A helical phenylalanine lay at the heart of this site on a DUF1902 domain-containing protein from Rhizobium, with acidic residues nearby on both the helix and a neighboring strand. The binder was a 114-residue nanobody. All structures and binding outcomes here were computed, and none was tested by experiment.

Target sequence: MTTIKRYQVEQHTACDGWTNTWTEEEGGETTLQTFSSRAEAMAALTEFLEDLRVAVEAGDMAETYHRADFRVRAVRSRAGVEA

Starting nanobody: QVQLVESGGGLVQAEGSLRLSCLVSGDISSYILMGWYRQAPGKQREFVARIKVGGTTAYADSVRGRFTISKDNSKKTLYLQMGSLQPEDTAVYYCRLRFFTSYWGQGTQVTVSS

This is the structural model for those sequences.
């Protein structure tokens, strides 16, 4: 049995604690976004936070988010089960 | 519930053009970006283009200079203008809308013949 190491961005949520809120919705199926390296996950998080900041400053979104609400964590999945 | 509906696909000859549309409907509160992805038979889905809320765009190297992404916020519609089409552009094209959750459309087939 072989598993592969992947990385995900987790958000601290009031109800569920640290969880991967970066879901994918397609054809009634929900999956989680993951990355092949910590560096890719960190880069994606950095870009996401900048996009949120820009959206708030433009008036397109009222809520701000802080970097401390997010983290990158390693997860393992089976080699033949990819999101 | 958010729904994305692509349209504008079809059969076109090489060097031709197509314009894809993606209509967004449902309970949209906010989003960060919208984009286009494609999947050819036997291949993984790949990035084509995206446009962020602030208006910045990005393209895959294989389509830069030939494809243009744009949006019309009043119509809640995302566009992909595809020019200089080649047989290797043949794929199902998917629209994506992202906030925390990414929503995907059902796809529209683009077939480029020589």
């Amino acid at each position: 049995m072989t598993t592969i190491k992947r990385y995900q961005v987790e958000q601290h949520t009031a109800c569920d604690g640290w969880t991967n809120t970066w879901t994918e919705e397609e054809g009634g199926e929900t999956t989680l976004q993951t990355f092949s390296s910590r560096a890719e996950a960190m880069a994606a998080l950095t870009e996401f936070l900048e996009d949120l900041r820009v959206a708030v400053e433009a008036g397109d979104m009222a809520e701000t988010y802080h970097r401390a609400d997010f983290r990158v964590r390693a997860v393992r999945s089976r080699a033949g089960v990819e999101a | 519930q958010v729904q994305l509906v692509e349209s504008g696909g079809g059969l076109v000859q090489a060097e031709g053009s197509l314009r894809l549309s993606c209509l967004v409907s449902g309970d949209i509160s906010s989003y960060i970006l919208m984009g286009w992805y494609r999947q050819a038979p036997g291949k993984q889905r790949e990035f084509v283009a995206r446009i962020k809320v602030g208006g910045t765009t990005a393209y895959a190297d294989s389509v830069r200079g030939r494809f243009t992404i744009s949006k019309d916020n009043s119509k809640k519609t995302l566009y992909l203008q595809m020019g200089s089409l080649q047989p290797e552009d043949t794929a199902v094209y998917y629209c994506r809308l992202r906030f925390f959750t990414s929503y995907w459309g059902q796809g529209t087939q683009v077939t480029v013949s020589s």

Numbering runs sequentially along each chain, without an antibody scheme. In the starting model, the nanobody's Ile32, Arg98 and Phe100 gathered around that phenylalanine, target Phe48. CDR2 faced the helix, while the end of CDR3 and framework Trp104 paired with the target strand at Thr23 and Glu25.

## S102N

Ser102 in CDR3 made backbone hydrogen bonds with target Thr23 and Glu25 and rested against Glu24. The asparagine mutant ranked lower than the starting design. It had no reliable docked model, so one can only suspect that the larger amide fitted poorly beside the strand.

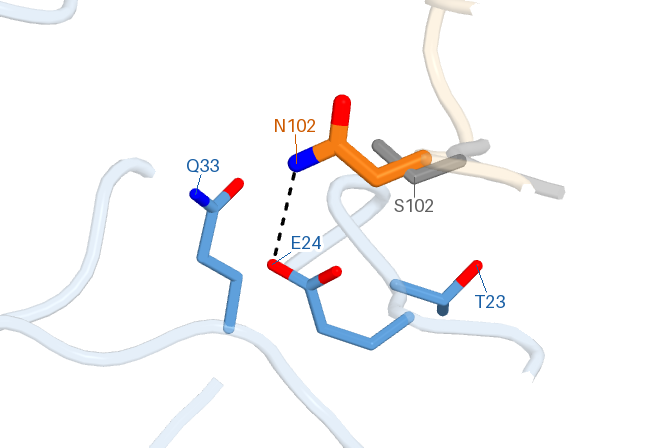
S102N near target Thr23, Glu24 and Gln33, with the old side chain gray, the new one orange and target residues blue. Only one of the repeated predictions is pictured each time, with dashes for its possible hydrogen bonds; only those that persist from model to model count as bonds in the text.

## G54D

Gly54 in CDR2 only grazed target Val54. Aspartate was predicted to improve binding, and this mutant became the working design. The new side chain packed on Val54, which may explain the gain, although salt bridges from nanobody Lys52 to target Glu47 and from Arg96 to target Glu24 disappeared.

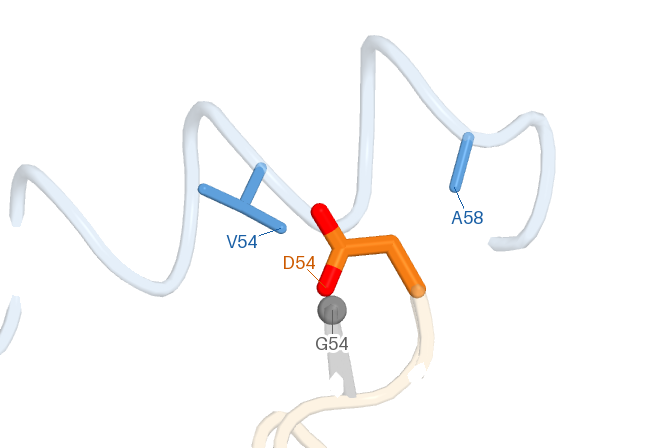
G54D beside target Val54 and Ala58.

## R98Y

Arg98 in CDR3 lay against target Phe48. With tyrosine, predicted affinity fell sharply, and no convincing complex emerged. A rigid, neutral ring was perhaps a poor replacement for a flexible cation on this acidic target.

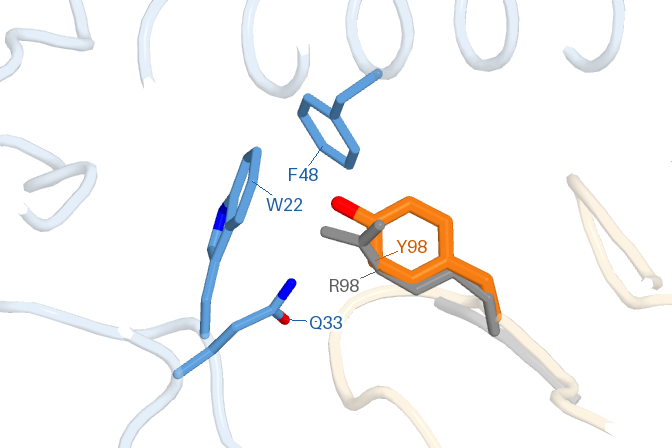
R98Y with target Trp22, Gln33 and Phe48.

## R50K

In the working design, Arg50 of CDR2 had no persistent contact with the target. Lysine was computed to be favorable and was carried forward. It formed salt bridges with target Glu47 and Asp51, suggesting that its compact amino group suited these helical carboxylates better than the broad guanidinium had.

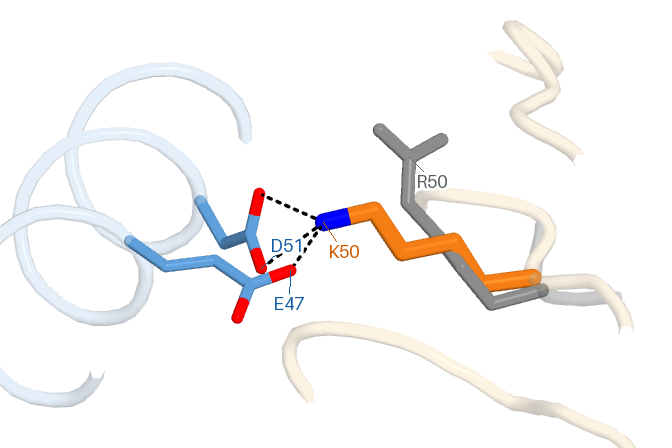
R50K facing target Glu47 and Asp51.

## K52G

Lys52 in CDR2 packed on target Asp51 and Val54 and formed a salt bridge with Asp51. Glycine brought a large predicted loss. The position no longer held any steady contact, and removing the side chain presumably left the helix uncovered there.

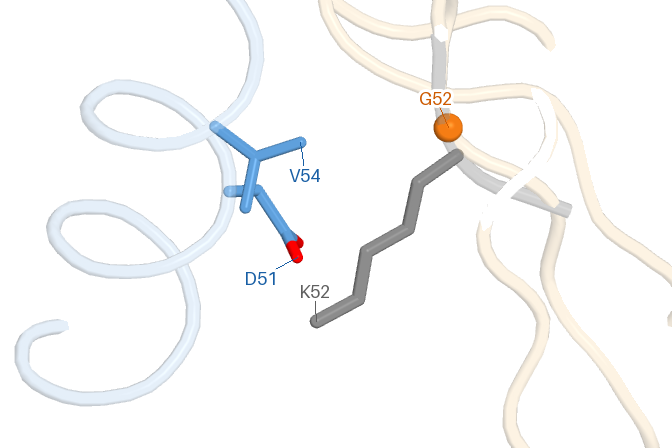
K52G opposite target Asp51 and Val54.

## Y31N

Tyr31 in CDR1 just brushed target Ala55. The asparagine mutant ranked far lower and made no lasting target contact at this position. So faint a lost contact hardly explained the result; the ring may have supported the loop's shape.

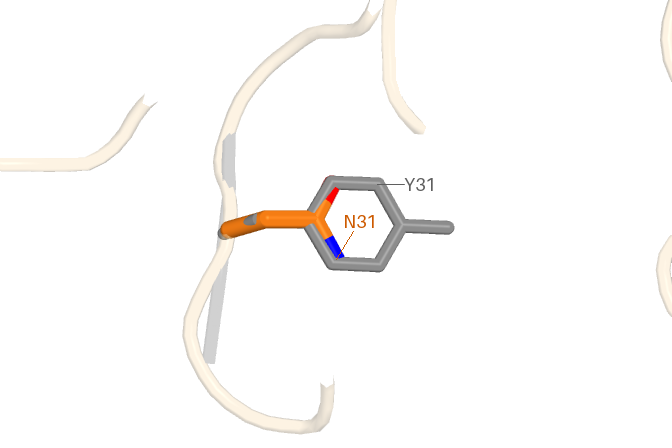
Y31N, with no target residue close enough to be drawn.

## S102P

Ser102 still paired through its backbone with target Thr23 and Glu25. Proline was predicted to impair binding severely, and the mutant could not be placed with confidence. Proline lacks an amide hydrogen and restricts the backbone, either of which could disrupt strand pairing.

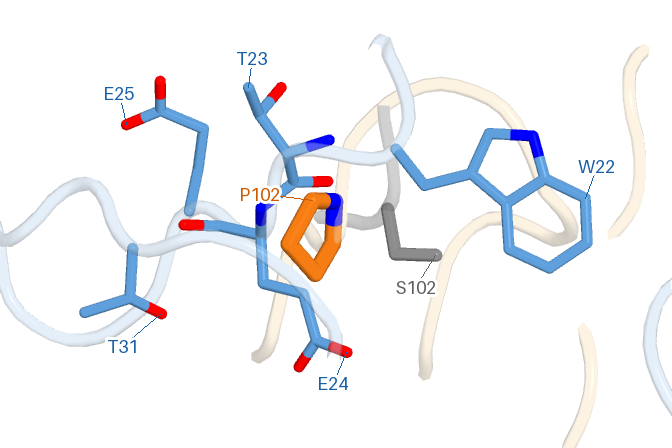
S102P laid onto the earlier design's pose, with target Trp22, Thr23, Glu24, Glu25 and Thr31.

## S102A

Alanine removed only the hydroxyl from the serine paired with target Thr23 and Glu25. The substitution was computed to be strongly unfavorable. The backbone bonds survived and nanobody Arg96 regained its salt bridge to target Glu24, but Lys50 lost its bridge to target Asp51. Small size was apparently not enough, and the hydroxyl may have mattered in a way the contacts did not reveal.

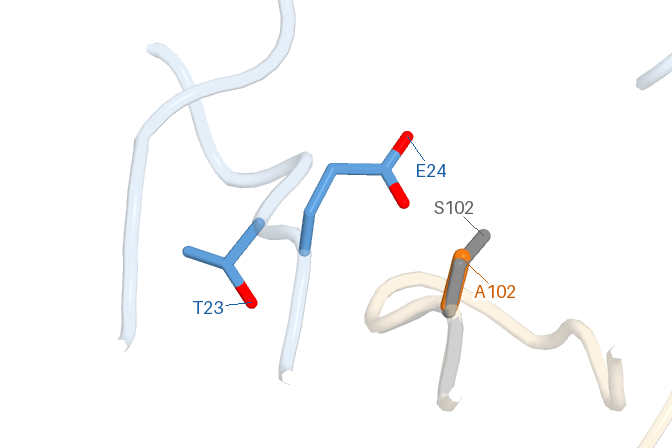
S102A alongside target Thr23 and Glu24.

## V53I

Val53 in CDR2 sat against target Ala55 and Asp60. Isoleucine left predicted affinity essentially unchanged, and valine was kept. The same partners were contacted, and nanobody Leu33 now packed on target Asp51. There seemed to be room for the extra carbon but little to gain from it.

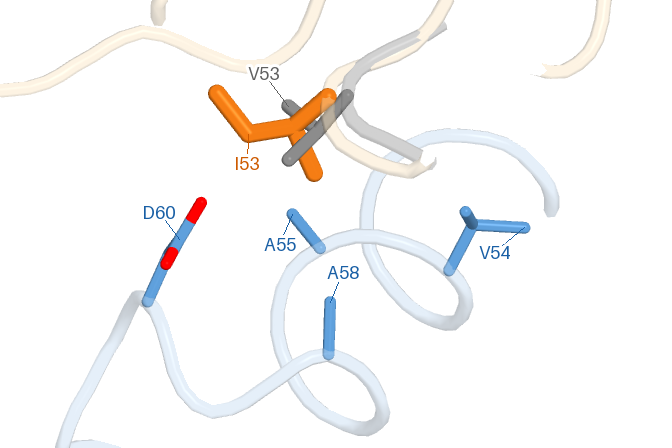
V53I among target Val54, Ala55, Ala58 and Asp60.

## K52Y

Tyrosine replaced the CDR2 lysine that covered target Asp51 and Val54 and paired its charge with Asp51. Predicted affinity fell steeply. The ring packed on both residues and hydrogen-bonded to Asp51, while nanobody Ile32 and Leu33 gained contacts with the helix. However, Val53 came off target Ala55 and Asp54 off target Val54, so the bulky ring probably displaced its own loop.

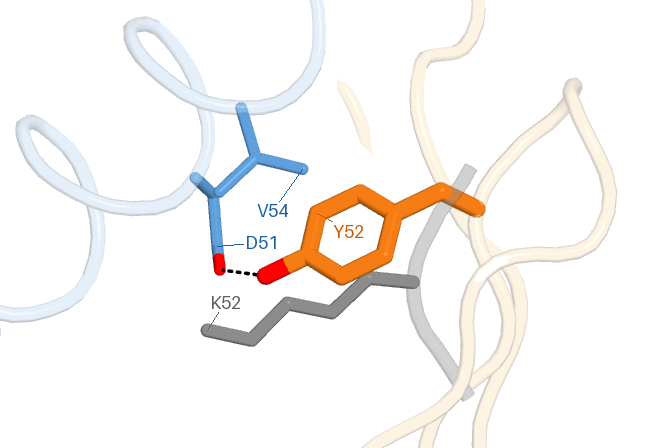
K52Y against target Asp51 and Val54.

## F100V

Phe100 in CDR3 was nestled among target Gln11, Thr21, Phe48, Tyr65 and Phe70. The valine mutant ranked far below the working design. Valine reached only Thr21 and Trp22, and nanobody Arg98 also lost its packing on Phe48. The side chain was probably too short to fill this largely aromatic pocket.

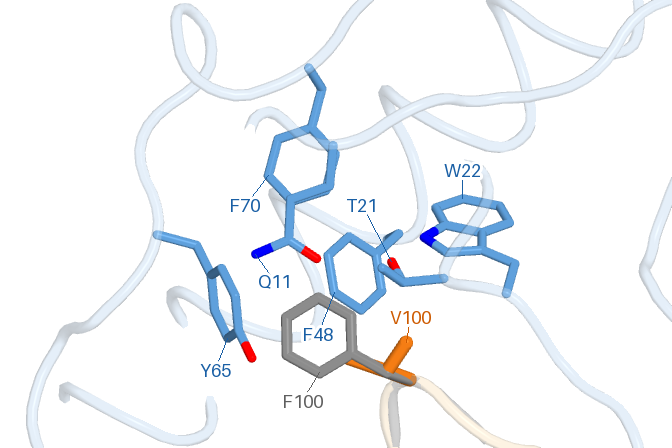
F100V among target Gln11, Thr21, Trp22, Phe48, Tyr65 and Phe70.

## L33I

Leu33 in CDR1 made only glancing contact with target Asp51. Its isomer produced a large predicted loss. Isoleucine packed on Asp51 and nanobody Ser102 on target Glu24, while Lys52 slipped off target Val54. Branching nearer the backbone may have disturbed the neighboring loop, but these shifts did not account for the size of the effect.

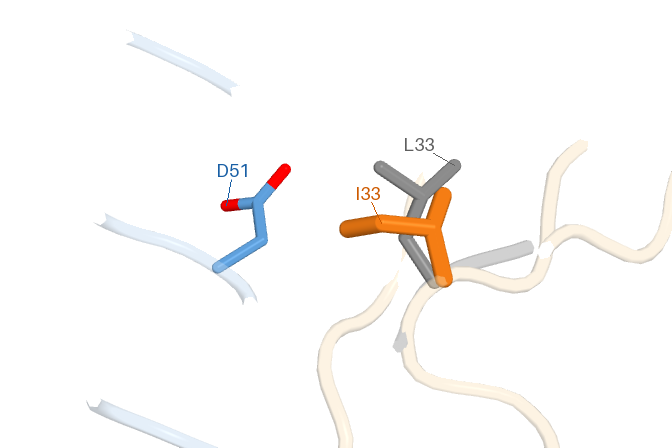
L33I next to target Asp51.

## S102D

Aspartate took the place of Ser102, whose backbone bonded to target Thr23 and Glu25. It was computed to be highly unfavorable, and no dependable binding mode was found. Repulsion from target Glu24 could have added to the cost of losing serine.

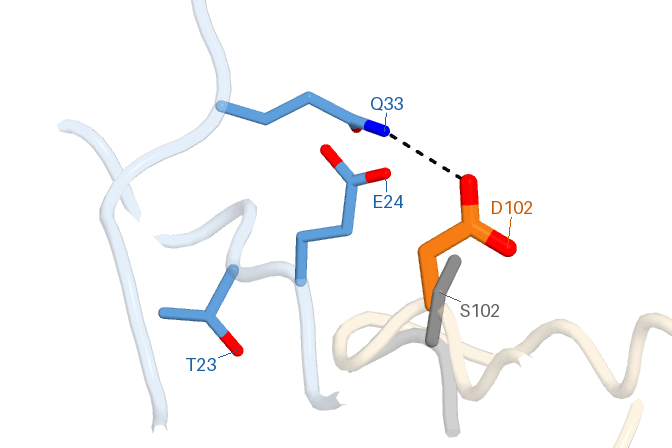
S102D near target Thr23, Glu24 and Gln33.

## Y103I

Tyr103 in CDR3 lay on target Glu25. Isoleucine was predicted to impair binding greatly. It scarcely reached Glu25, and nanobody Phe100 lost contact with target Thr21. The flat ring had probably both covered the glutamate and helped to position CDR3.

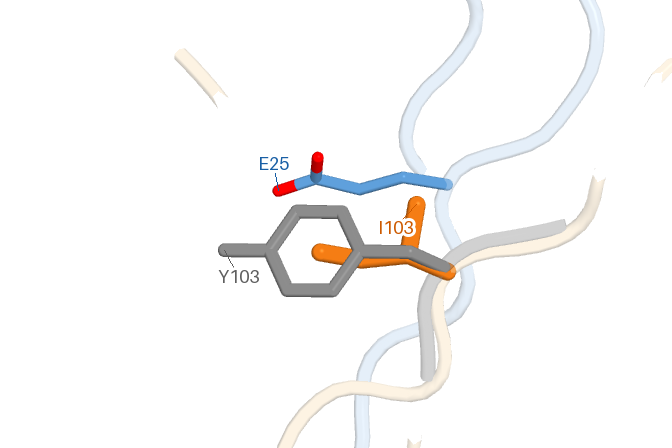
Y103I beside target Glu25.

## D54I

Asp54, introduced earlier into CDR2, packed on target Val54. The isoleucine mutant ranked lower. It still touched Val54, but nanobody Lys50 lost its salt bridge to target Asp51, and Lys52 and Val53 lost packing on the helix. Aspartate's advantage over both glycine and isoleucine may have come from making contact while preserving a suitable turn.

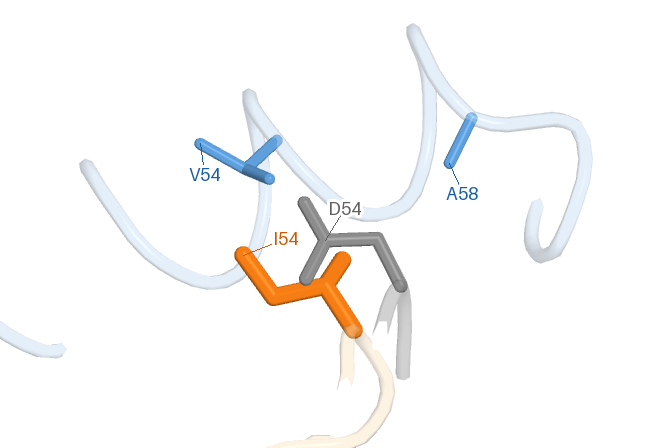
D54I with target Val54 and Ala58.

## S102K

Lysine put a positive charge at position 102, where the serine backbone paired with target Thr23 and Glu25. Predicted affinity fell a long way, with no trustworthy model of the complex. Since neither charge was tolerated, nor asparagine, alanine or proline, the position seemed to need serine's combination of small size and a hydroxyl.

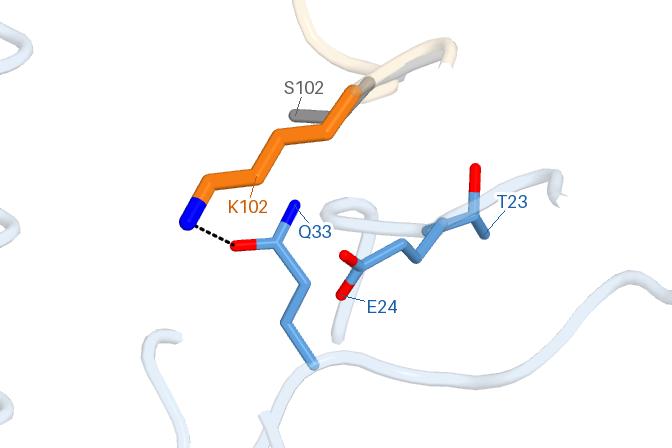
S102K near target Thr23, Glu24 and Gln33.

## F100W

Tryptophan enlarged the CDR3 ring that sat among target Gln11, Thr21, Phe48, Tyr65 and Phe70. The result was a predicted loss, though a milder one than with valine. The indole hydrogen-bonded to Gln11 and reached target Leu52 and Met61, but no longer packed on Phe70. The pocket appeared to prefer an aromatic ring of phenylalanine's size.

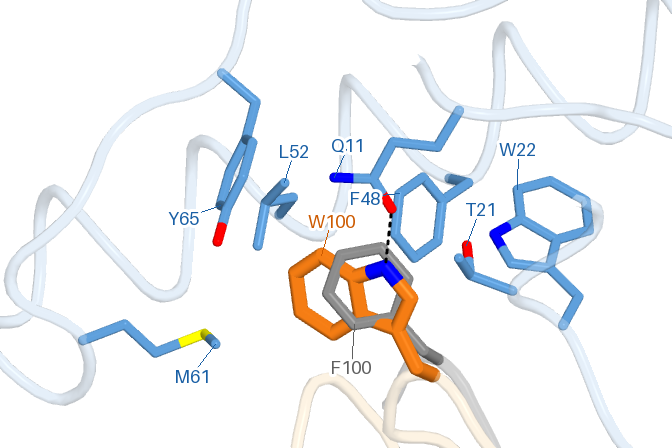
F100W among target Gln11, Thr21, Trp22, Phe48, Leu52, Met61 and Tyr65.

## K52L

Leucine replaced nanobody Lys52, which packed on target Asp51 and Val54 and formed a salt bridge with the aspartate. This was a predicted gain, and the mutant became the working design. Leucine kept the packing without the salt bridge, and nanobody Leu33 settled onto Asp51. Together with the glycine and tyrosine results, this suggested that a medium-sized aliphatic surface mattered more than charge, perhaps because Lys50 already paired with Asp51.

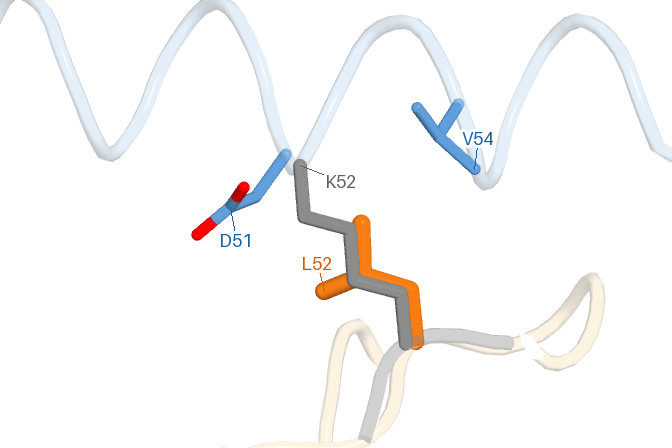
K52L against target Asp51 and Val54.

## What the predictions favored

The best design carried R50K/K52L/G54D, all in CDR2. It ranked far higher than the starting nanobody, and its interface was modelled with confidence.

Final nanobody: QVQLVESGGGLVQAEGSLRLSCLVSGDISSYILMGWYRQAPGKQREFVAKILVDGTTAYADSVRGRFTISKDNSKKTLYLQMGSLQPEDTAVYYCRLRFFTSYWGQGTQVTVSS

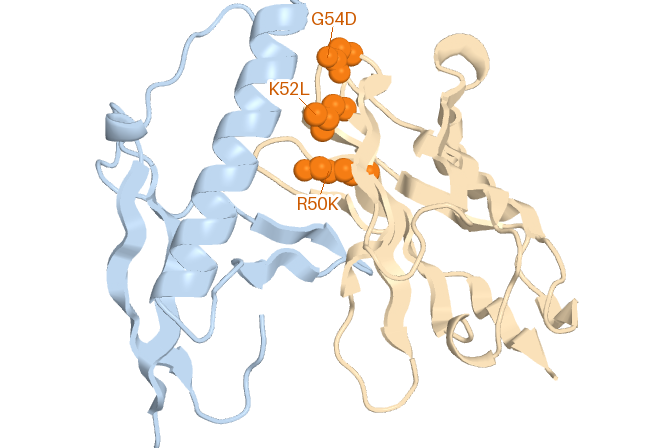
The final complex, with the target pale blue, the nanobody pale orange and the R50K/K52L/G54D side chains as orange spheres.

Along the target helix, the predictions favored nanobody Lys50 for pairing with Glu47 and Asp51, leucine at 52 for covering Asp51 and Val54, valine or isoleucine at 53, and aspartate at 54. In CDR1, Tyr31 and Leu33 were worth keeping despite their initially faint contacts.

Around target Phe48, they favored Arg98 and a phenylalanine at 100. At the target strand, they favored Ser102 for backbone pairing with Thr23 and Glu25, and the ring of Tyr103 over Glu25. Nanobody Ile32, Arg45, Phe99, Thr101 and Trp104 also contributed contacts but were never varied.

The changes to avoid, by these predictions, were replacing Ser102, shrinking or enlarging Phe100, and putting tyrosine at 98, glycine or tyrosine at 52, or isoleucine at 54. Even on this acidic surface, a good fit appeared to count for more than extra positive charge or an added hydrogen bond.